Binding an exposed strand on ribosomal protein bL28

An exposed beta strand presents a mixed chemical problem: its backbone offers hydrogen bonds only to a partner in the proper register, while the surrounding side chains must be compensated for the water they lose. At this site on large ribosomal subunit protein bL28 from Pseudomonadota, those side chains include amides, hydrophobic groups and charges of both signs. The partner here is a 94-residue minibinder.

Target sequence: MSRKCTLNSCKAVLSGHKVSHSNRKTKTKFLPNLQNFSLASEALGRVVRLRATPNSIRSVEHNDGLDNYLLNTSSCQLSPEAKKLKRQIKVAIAQKAAAN

Starting binder sequence: SYHFEYRTSGTAPNGISYDIVTTVFVLKKTVHNHYEIRAFDKKGNYLGVMNVNTIQPRPKSDKLIDDRFLRIAYRLAMEWAMEWIEELDEELNN

Predicted complex (target, then binder):
């Protein structure tokens, strides 16, 4: 359950791990392939703490950051948590534009 | 883009010590810090490793990737590390 990527609800995260049990047997055997990330969001003005796969984070880096990644990713590809973040980012950007 | 490393260490209030290897990747638009945190009990026995990553916008000048910048990112990583170290302590005492 806690194997879900908090950024992307991609089926590869769920099936690609196969819950293979291998590299976490001594410590965190219930969280394969998830790593801890603290990602800055310029739009939100804060740091977002996530457990995500390295591949999802590579996508974030390819888009030059968390905000752009979420804005450029179809909502149907995003986890519920990531959809919420995307919505918050859109609101924050709109609020900053109105204030200028 | 380029990268560099630095190492730190310390001891948590519960007596668990840790060694951290930080690799700082300065990428096109971001700075990605990877923290490899190894923990040891009071006798020096290896308890395990945790990986933490921080990703922040690349400053306008690389001169701004200074000790203050790195310390901010390090503190973010230490939030993860301290939570883990508390879990390790609880497991050792049970």
């Amino acid at each position: 359950m806690s194997r879900k990527c908090t950024l992307n609800s991609c089926k590869a995260v769920l099936s690609g791990h196969k819950v293979s049990h291998s590299n976490r047997k001594t410590k965190t055997k219930f969280l394969p392939n998830l790593q801890n990330f603290s990602l800055a969001s310029e739009a939100l003005g804060r740091v977002v703490r996530l457990r995500a796969t390295p591949n999802s984070i590579r996508s974030v880096e390819h888009n030059d950051g968390l905000d752009n990644y979420l804005l450029n990713t179809s909502s149907c590809q995003l986890s519920p948590e990531a959809k919420k973040l995307k919505r918050q980012i859109k609101v924050a950007i709109a609020q900053k534009a109105a204030a200028n | 883009s380029y990268h560099f490393e630095y190492r730190t260490s310390g001891t948590a209030p519960n007596g668990i010590s840790y060694d951290i290897v930080t690799t700082v990747f300065v990428l096109k638009k971001t700075v990605h810090n990877h923290y490899e945190i190894r923990a040891f009990d009071k006798k020096g026995n290896y308890l395990g490793v945790m990986n933490v990553n921080t990703i922040q916008p690349r400053p306008k000048s690389d001169k701004l990737i200074d000790d203050r910048f790195l310390r901010i990112a390090y503190r973010l990583a230490m939030e993860w590390a301290m939570e883990w170290i508390e879990e390790l302590d609880e497991e050792l005492n049970n």

In the starting model, the binder's fourth strand pairs with the target's backbone at N36, S38 and A40. The binder's helix lies against target V47 and R49, and its third strand reaches target E61. Each mutant is built on the running best and compared with it. All the structures and all the shifts in binding come from computation, with nothing measured at the bench.

The first substitution, H32R, replaces a histidine on the binder's third strand that hydrogen bonds to target E61. It is predicted to be advantageous and is carried forward. The arginine forms a salt bridge with the same glutamate, and probably suits it better because arginine stays charged at neutral pH, where histidine is mostly uncharged.

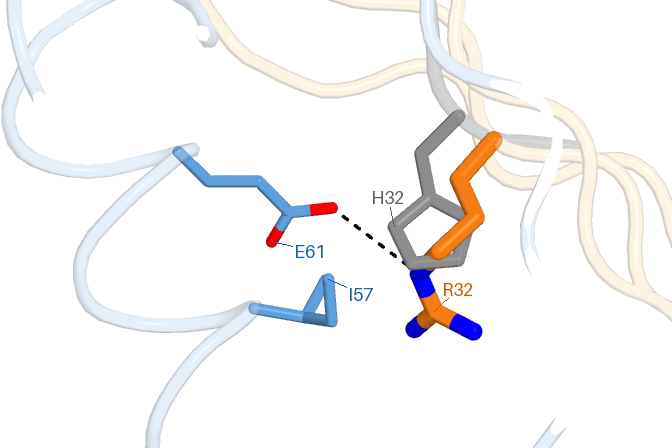
H32R, with the old side chain in gray, the new one in orange, and target I57 and E61 in blue. Each close-up shows one of several predicted models, with close polar atoms joined by dashes; only those that persist from model to model count as bonds in the text.

R32A cuts that salt-bridging side chain back to a methyl group. The mutant is a far poorer predicted binder, and the model can no longer place it reliably on the target. Presumably target E61 needs a polar partner, which histidine and arginine supply and alanine cannot.

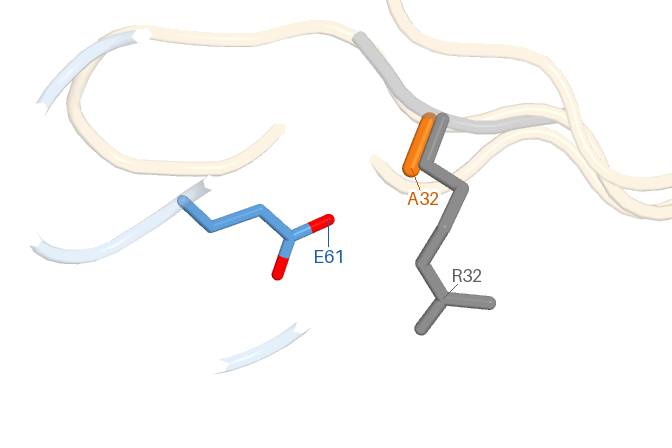
R32A beside target E61, overlaid on the earlier design's pose.

N53T falls in the binder's fourth strand, where the asparagine hydrogen bonds to target Q35, rests against F37 and pairs its backbone with N36 and S38. The substitution is predicted to be severely damaging, leaving the binding mode uncertain. Threonine generally sits well in strands, so the likelier trouble is the loss of the amide that reaches target Q35.

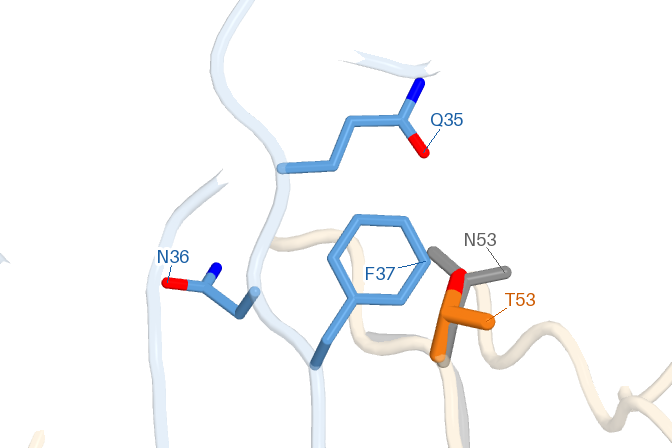
N53T superimposed on the earlier pose, with target Q35, N36 and F37.

Next door, T54V exchanges a hydroxyl for a methyl on a binder residue that only grazes target S38. This mutant is expected to be a much stronger binder and becomes the running best. Valine makes the same marginal contact, but binder N51 gains a hydrogen bond between its backbone and that of target N36. The benefit may be indirect, with a nonpolar, beta-branched residue steadying the strand for pairing.

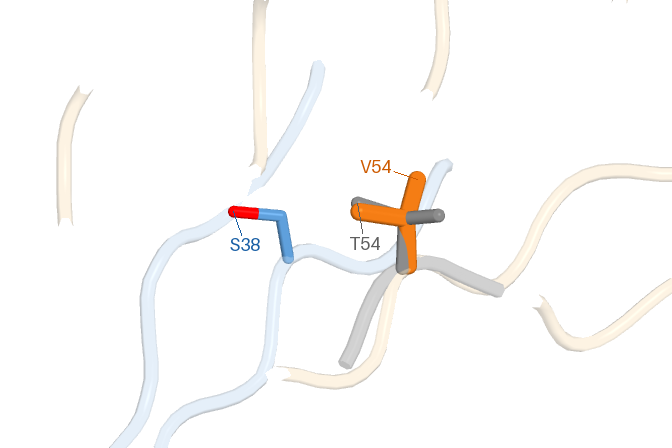
T54V next to target S38.

M50H changes a methionine earlier in that strand, in light contact with target N36. The result is inferior by the score. Histidine does hydrogen bond to N36, but binder N51 loses a backbone hydrogen bond to that residue, and binder W80 loses its packing against target L50 and R51. The new bond seems to cost more in neighboring contacts than it returns.

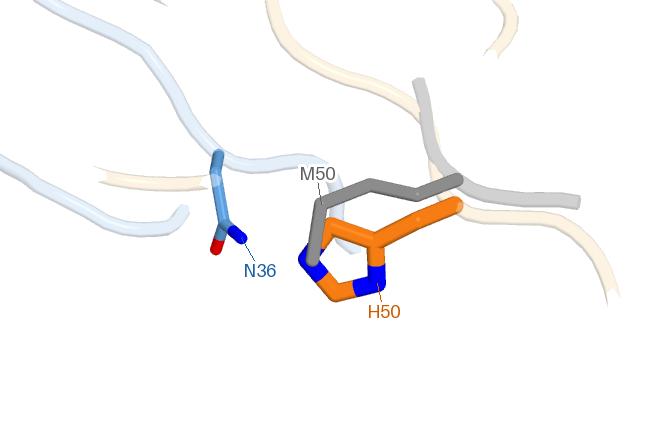
M50H and target N36.

N94Q lengthens the binder's C-terminal residue, which has no persistent contact with the target. The substitution is predicted to be tolerated, with essentially no change, and is not kept. Glutamine also finds no lasting partner. Binder W80 loses its contact with target R51, apparently at little cost.

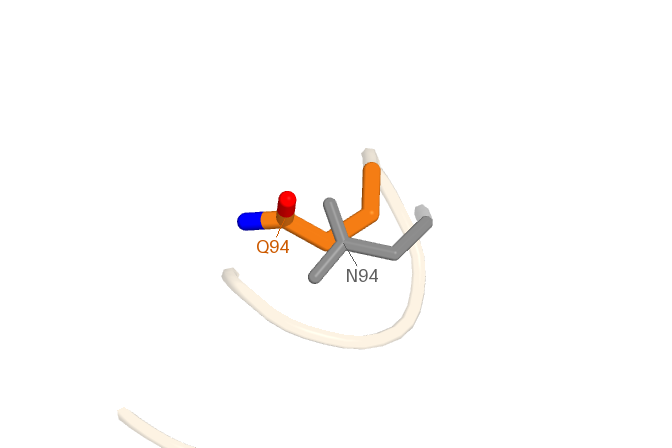
N94Q, with no target residue near enough to show.

On the binder's helix, E79V replaces a glutamate that just brushes target R49. The mutant is expected to be a far weaker binder, and no dependable complex emerges. So slight a contact hardly explains this, though valine is a poor helix former and removes a negative charge near the arginine.

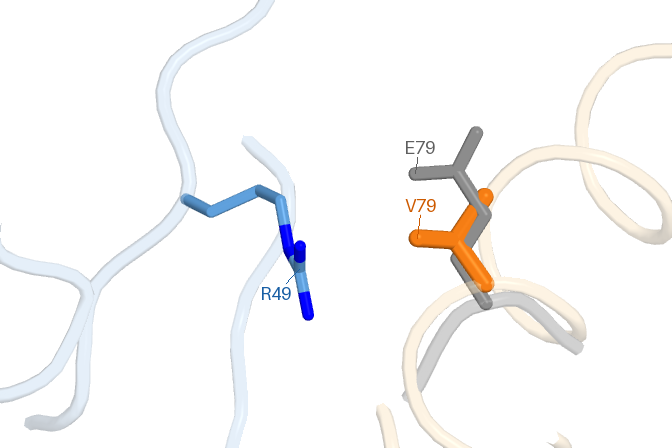
E79V near target R49.

R32H restores the starting histidine, now alongside binder V54, in place of an arginine that both lies against target E61 and forms a salt bridge with it. This is a poorer predicted binder. Histidine makes a hydrogen bond to E61, and the interface shifts. Among the gains is a salt bridge from binder K29 to target D64, but binder I55 loses its backbone pairing with target A40, and binder L27 and P57 come away from target E61 and E42, respectively. Arginine is thus favored in both backgrounds, plausibly for its charge and reach.

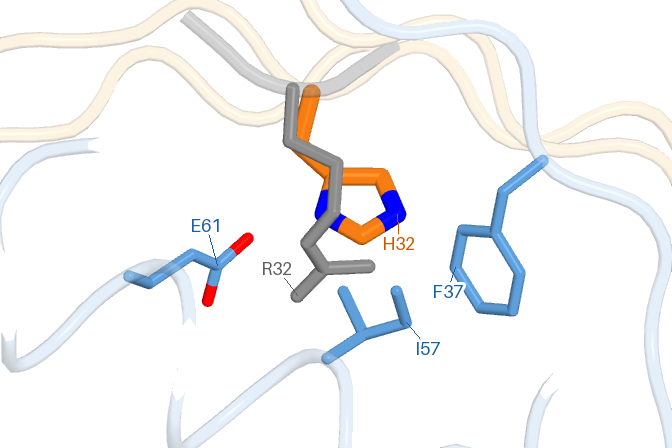
R32H among target F37, I57 and E61.

N53M puts a flexible, nonpolar chain in place of the binder asparagine that contacts target Q35 and F37. By the score it is greatly inferior, and its position on the target is unresolved. Methionine could in principle pack against a phenylalanine, so this result, together with threonine's, suggests that the position needs asparagine's particular hydrogen-bonding geometry.

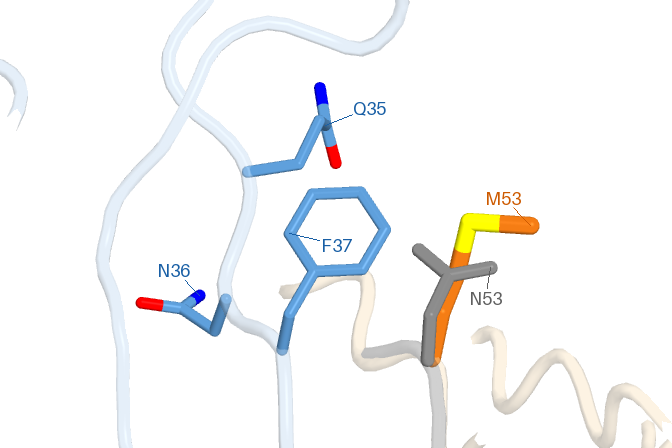
N53M with target Q35, N36 and F37.

W80Y alters the binder helix's tryptophan, which spreads across target N36, F37, R49, L50 and R51 and hydrogen bonds to S38. The change is predicted to be highly damaging, with no trustworthy docking. Tyrosine is aromatic and can donate a hydrogen bond, but its single ring probably covers too little surface and puts the donor in a different place.

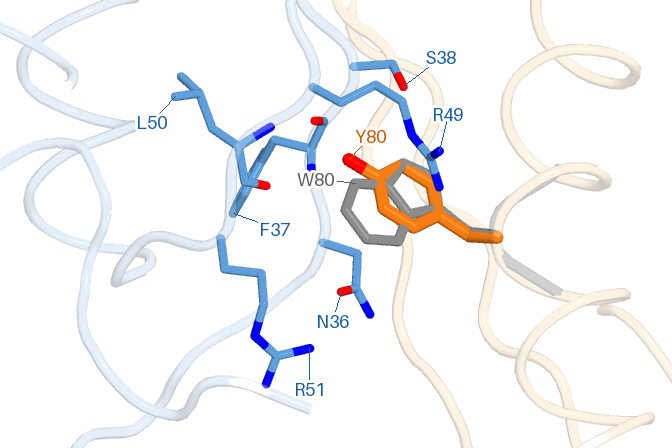
W80Y laid over the earlier pose, with target N36, F37, S38, R49, L50 and R51.

V54L enlarges the binder valine that sits at the edge of contact with target S38. The mutant is a much poorer predicted binder and cannot be positioned with confidence. Hydrophobicity alone therefore seems insufficient here. Leucine lacks the beta branch shared by valine and threonine, and its extra bulk may crowd the paired strands.

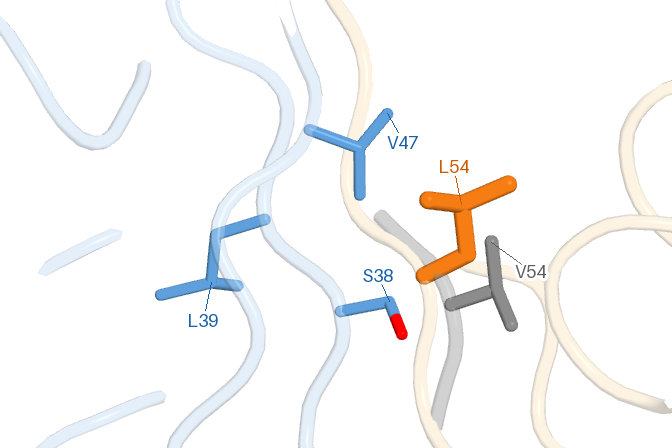
V54L beside target S38, L39 and V47.

W80F puts a plain phenyl ring where the binder's indole covers the target strands and bonds to S38. Binding is expected to be far weaker, and the model settles on no convincing arrangement. Phenylalanine is smaller and its ring has no donor. Taken with tyrosine, it argues that the size and shape of the indole matter beyond simple aromaticity.

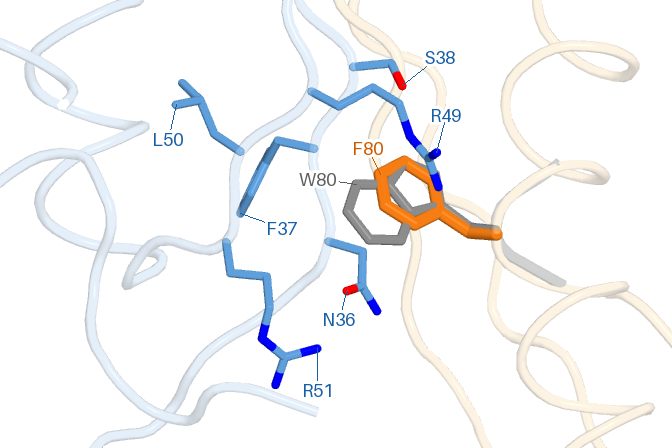
W80F on the earlier pose, surrounded by target N36, F37, S38, R49, L50 and R51.

E79N swaps the binder glutamate at the fringe of target R49 for a neutral amide. It is inferior by the score, though less drastically than valine was. Asparagine keeps a glancing contact with the arginine. Both replacements remove a charge and favor helices less than glutamate does, so electrostatics, helix stability or both could be responsible.

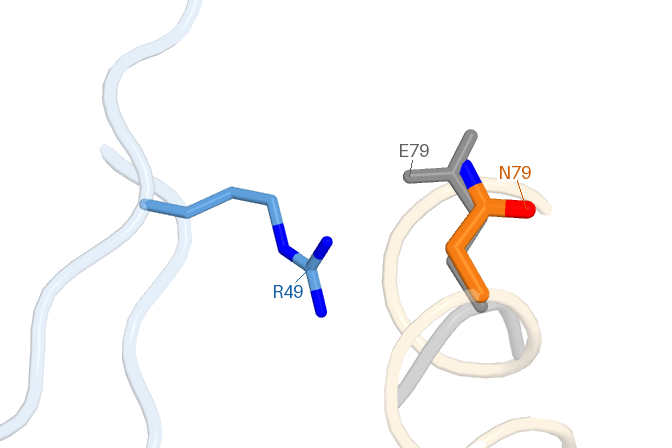
E79N and target R49.

L76T changes a leucine on the binder's helix that nestles against target V47. This substitution is predicted to be very damaging, and the complex becomes ill defined. A shorter, polar, beta-branched residue probably gives up the hydrophobic contact and weakens the helix as well.

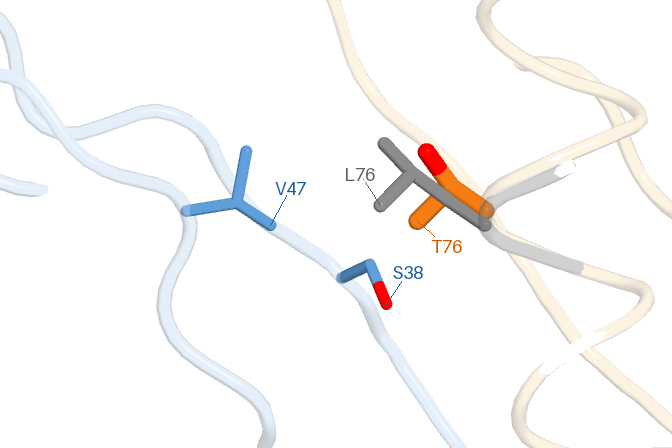
L76T near target S38 and V47.

E83D removes one methylene from the binder glutamate that forms a salt bridge with target R49. The mutant is expected to be a much weaker binder. Yet aspartate keeps the salt bridge, so the contacts do not account for the drop. A less comfortable geometry or aspartate's lower helix propensity may contribute.

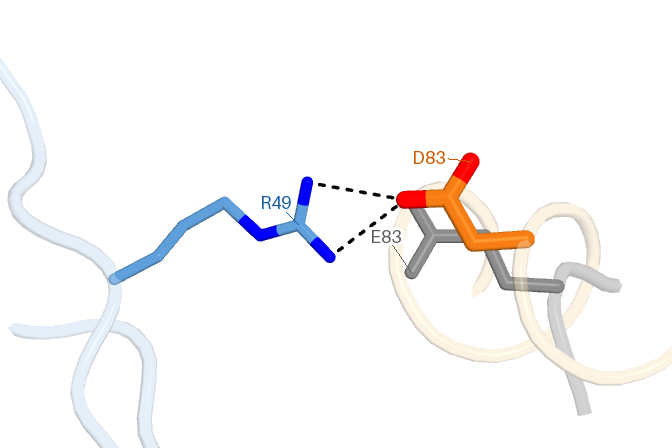
E83D facing target R49.

Back on the binder's fourth strand, V52N replaces a valine that only skims target N36. It is far inferior by the score, with no reliable placement on the target. Since there is little direct contact to lose, the cause may be structural: asparagine is polar and a much weaker strand former than valine.

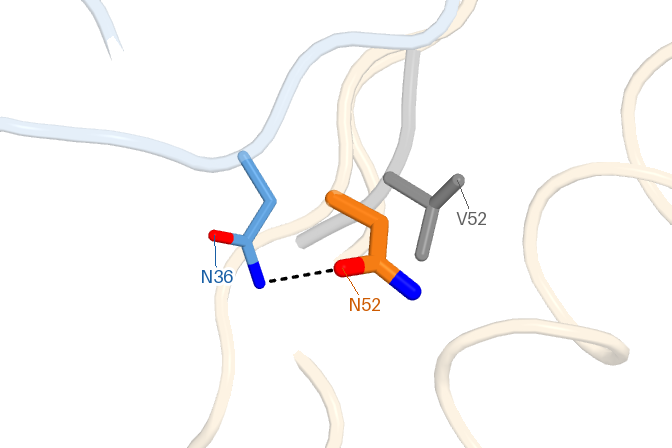
V52N alongside target N36.

T30I changes a threonine on the binder's third strand that makes faint contact with target E61, D64 and G65. The mutant is a better predicted binder and takes over as the running best. Isoleucine packs against E61 and D64, probably because its larger side chain reaches the carbon portions of these acidic residues while retaining the beta branch that suits a strand.

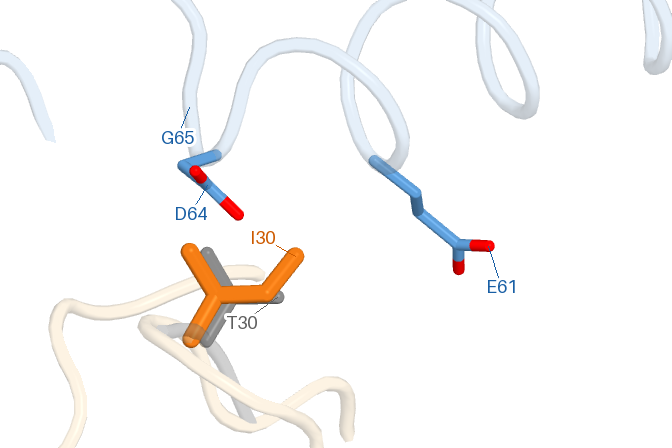
T30I with target E61, D64 and G65.

The best design overall is T30I/H32R/T54V, a far better predicted binder than the start, with a confidently modelled interface.

Final binder sequence: SYHFEYRTSGTAPNGISYDIVTTVFVLKKIVRNHYEIRAFDKKGNYLGVMNVNVIQPRPKSDKLIDDRFLRIAYRLAMEWAMEWIEELDEELNN

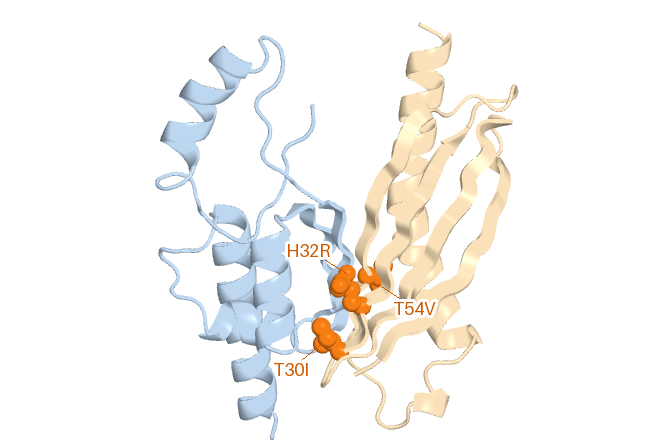
The whole final complex, with the target in pale blue, the binder in pale orange and the T30I/H32R/T54V side chains as orange spheres.

For this target, the predictions favor a binder strand that pairs with the target backbone at N36, S38 and A40 through binder N53 and I55. They favor asparagine at binder position 53, where it also bonds to target Q35, flanked by compact, nonpolar, beta-branched valines at 52 and 54. On the binder's helix, the preferred residues are tryptophan at 80 across the target strands, leucine at 76 against target V47, and glutamates at 79 and 83 near target R49. Opposite the target's acidic E61 and D64, they are arginine at binder position 32 for charge and isoleucine at 30 for packing.

The changes to avoid in the binder, by these predictions, are smaller rings at 80, a short or neutral residue at 32, leucine at 54, and residues poorly suited to the strand or helix they occupy. Keeping a salt bridge, as aspartate does at 83, or adding a hydrogen bond, as histidine does at 50, is not enough to make a substitution favorable.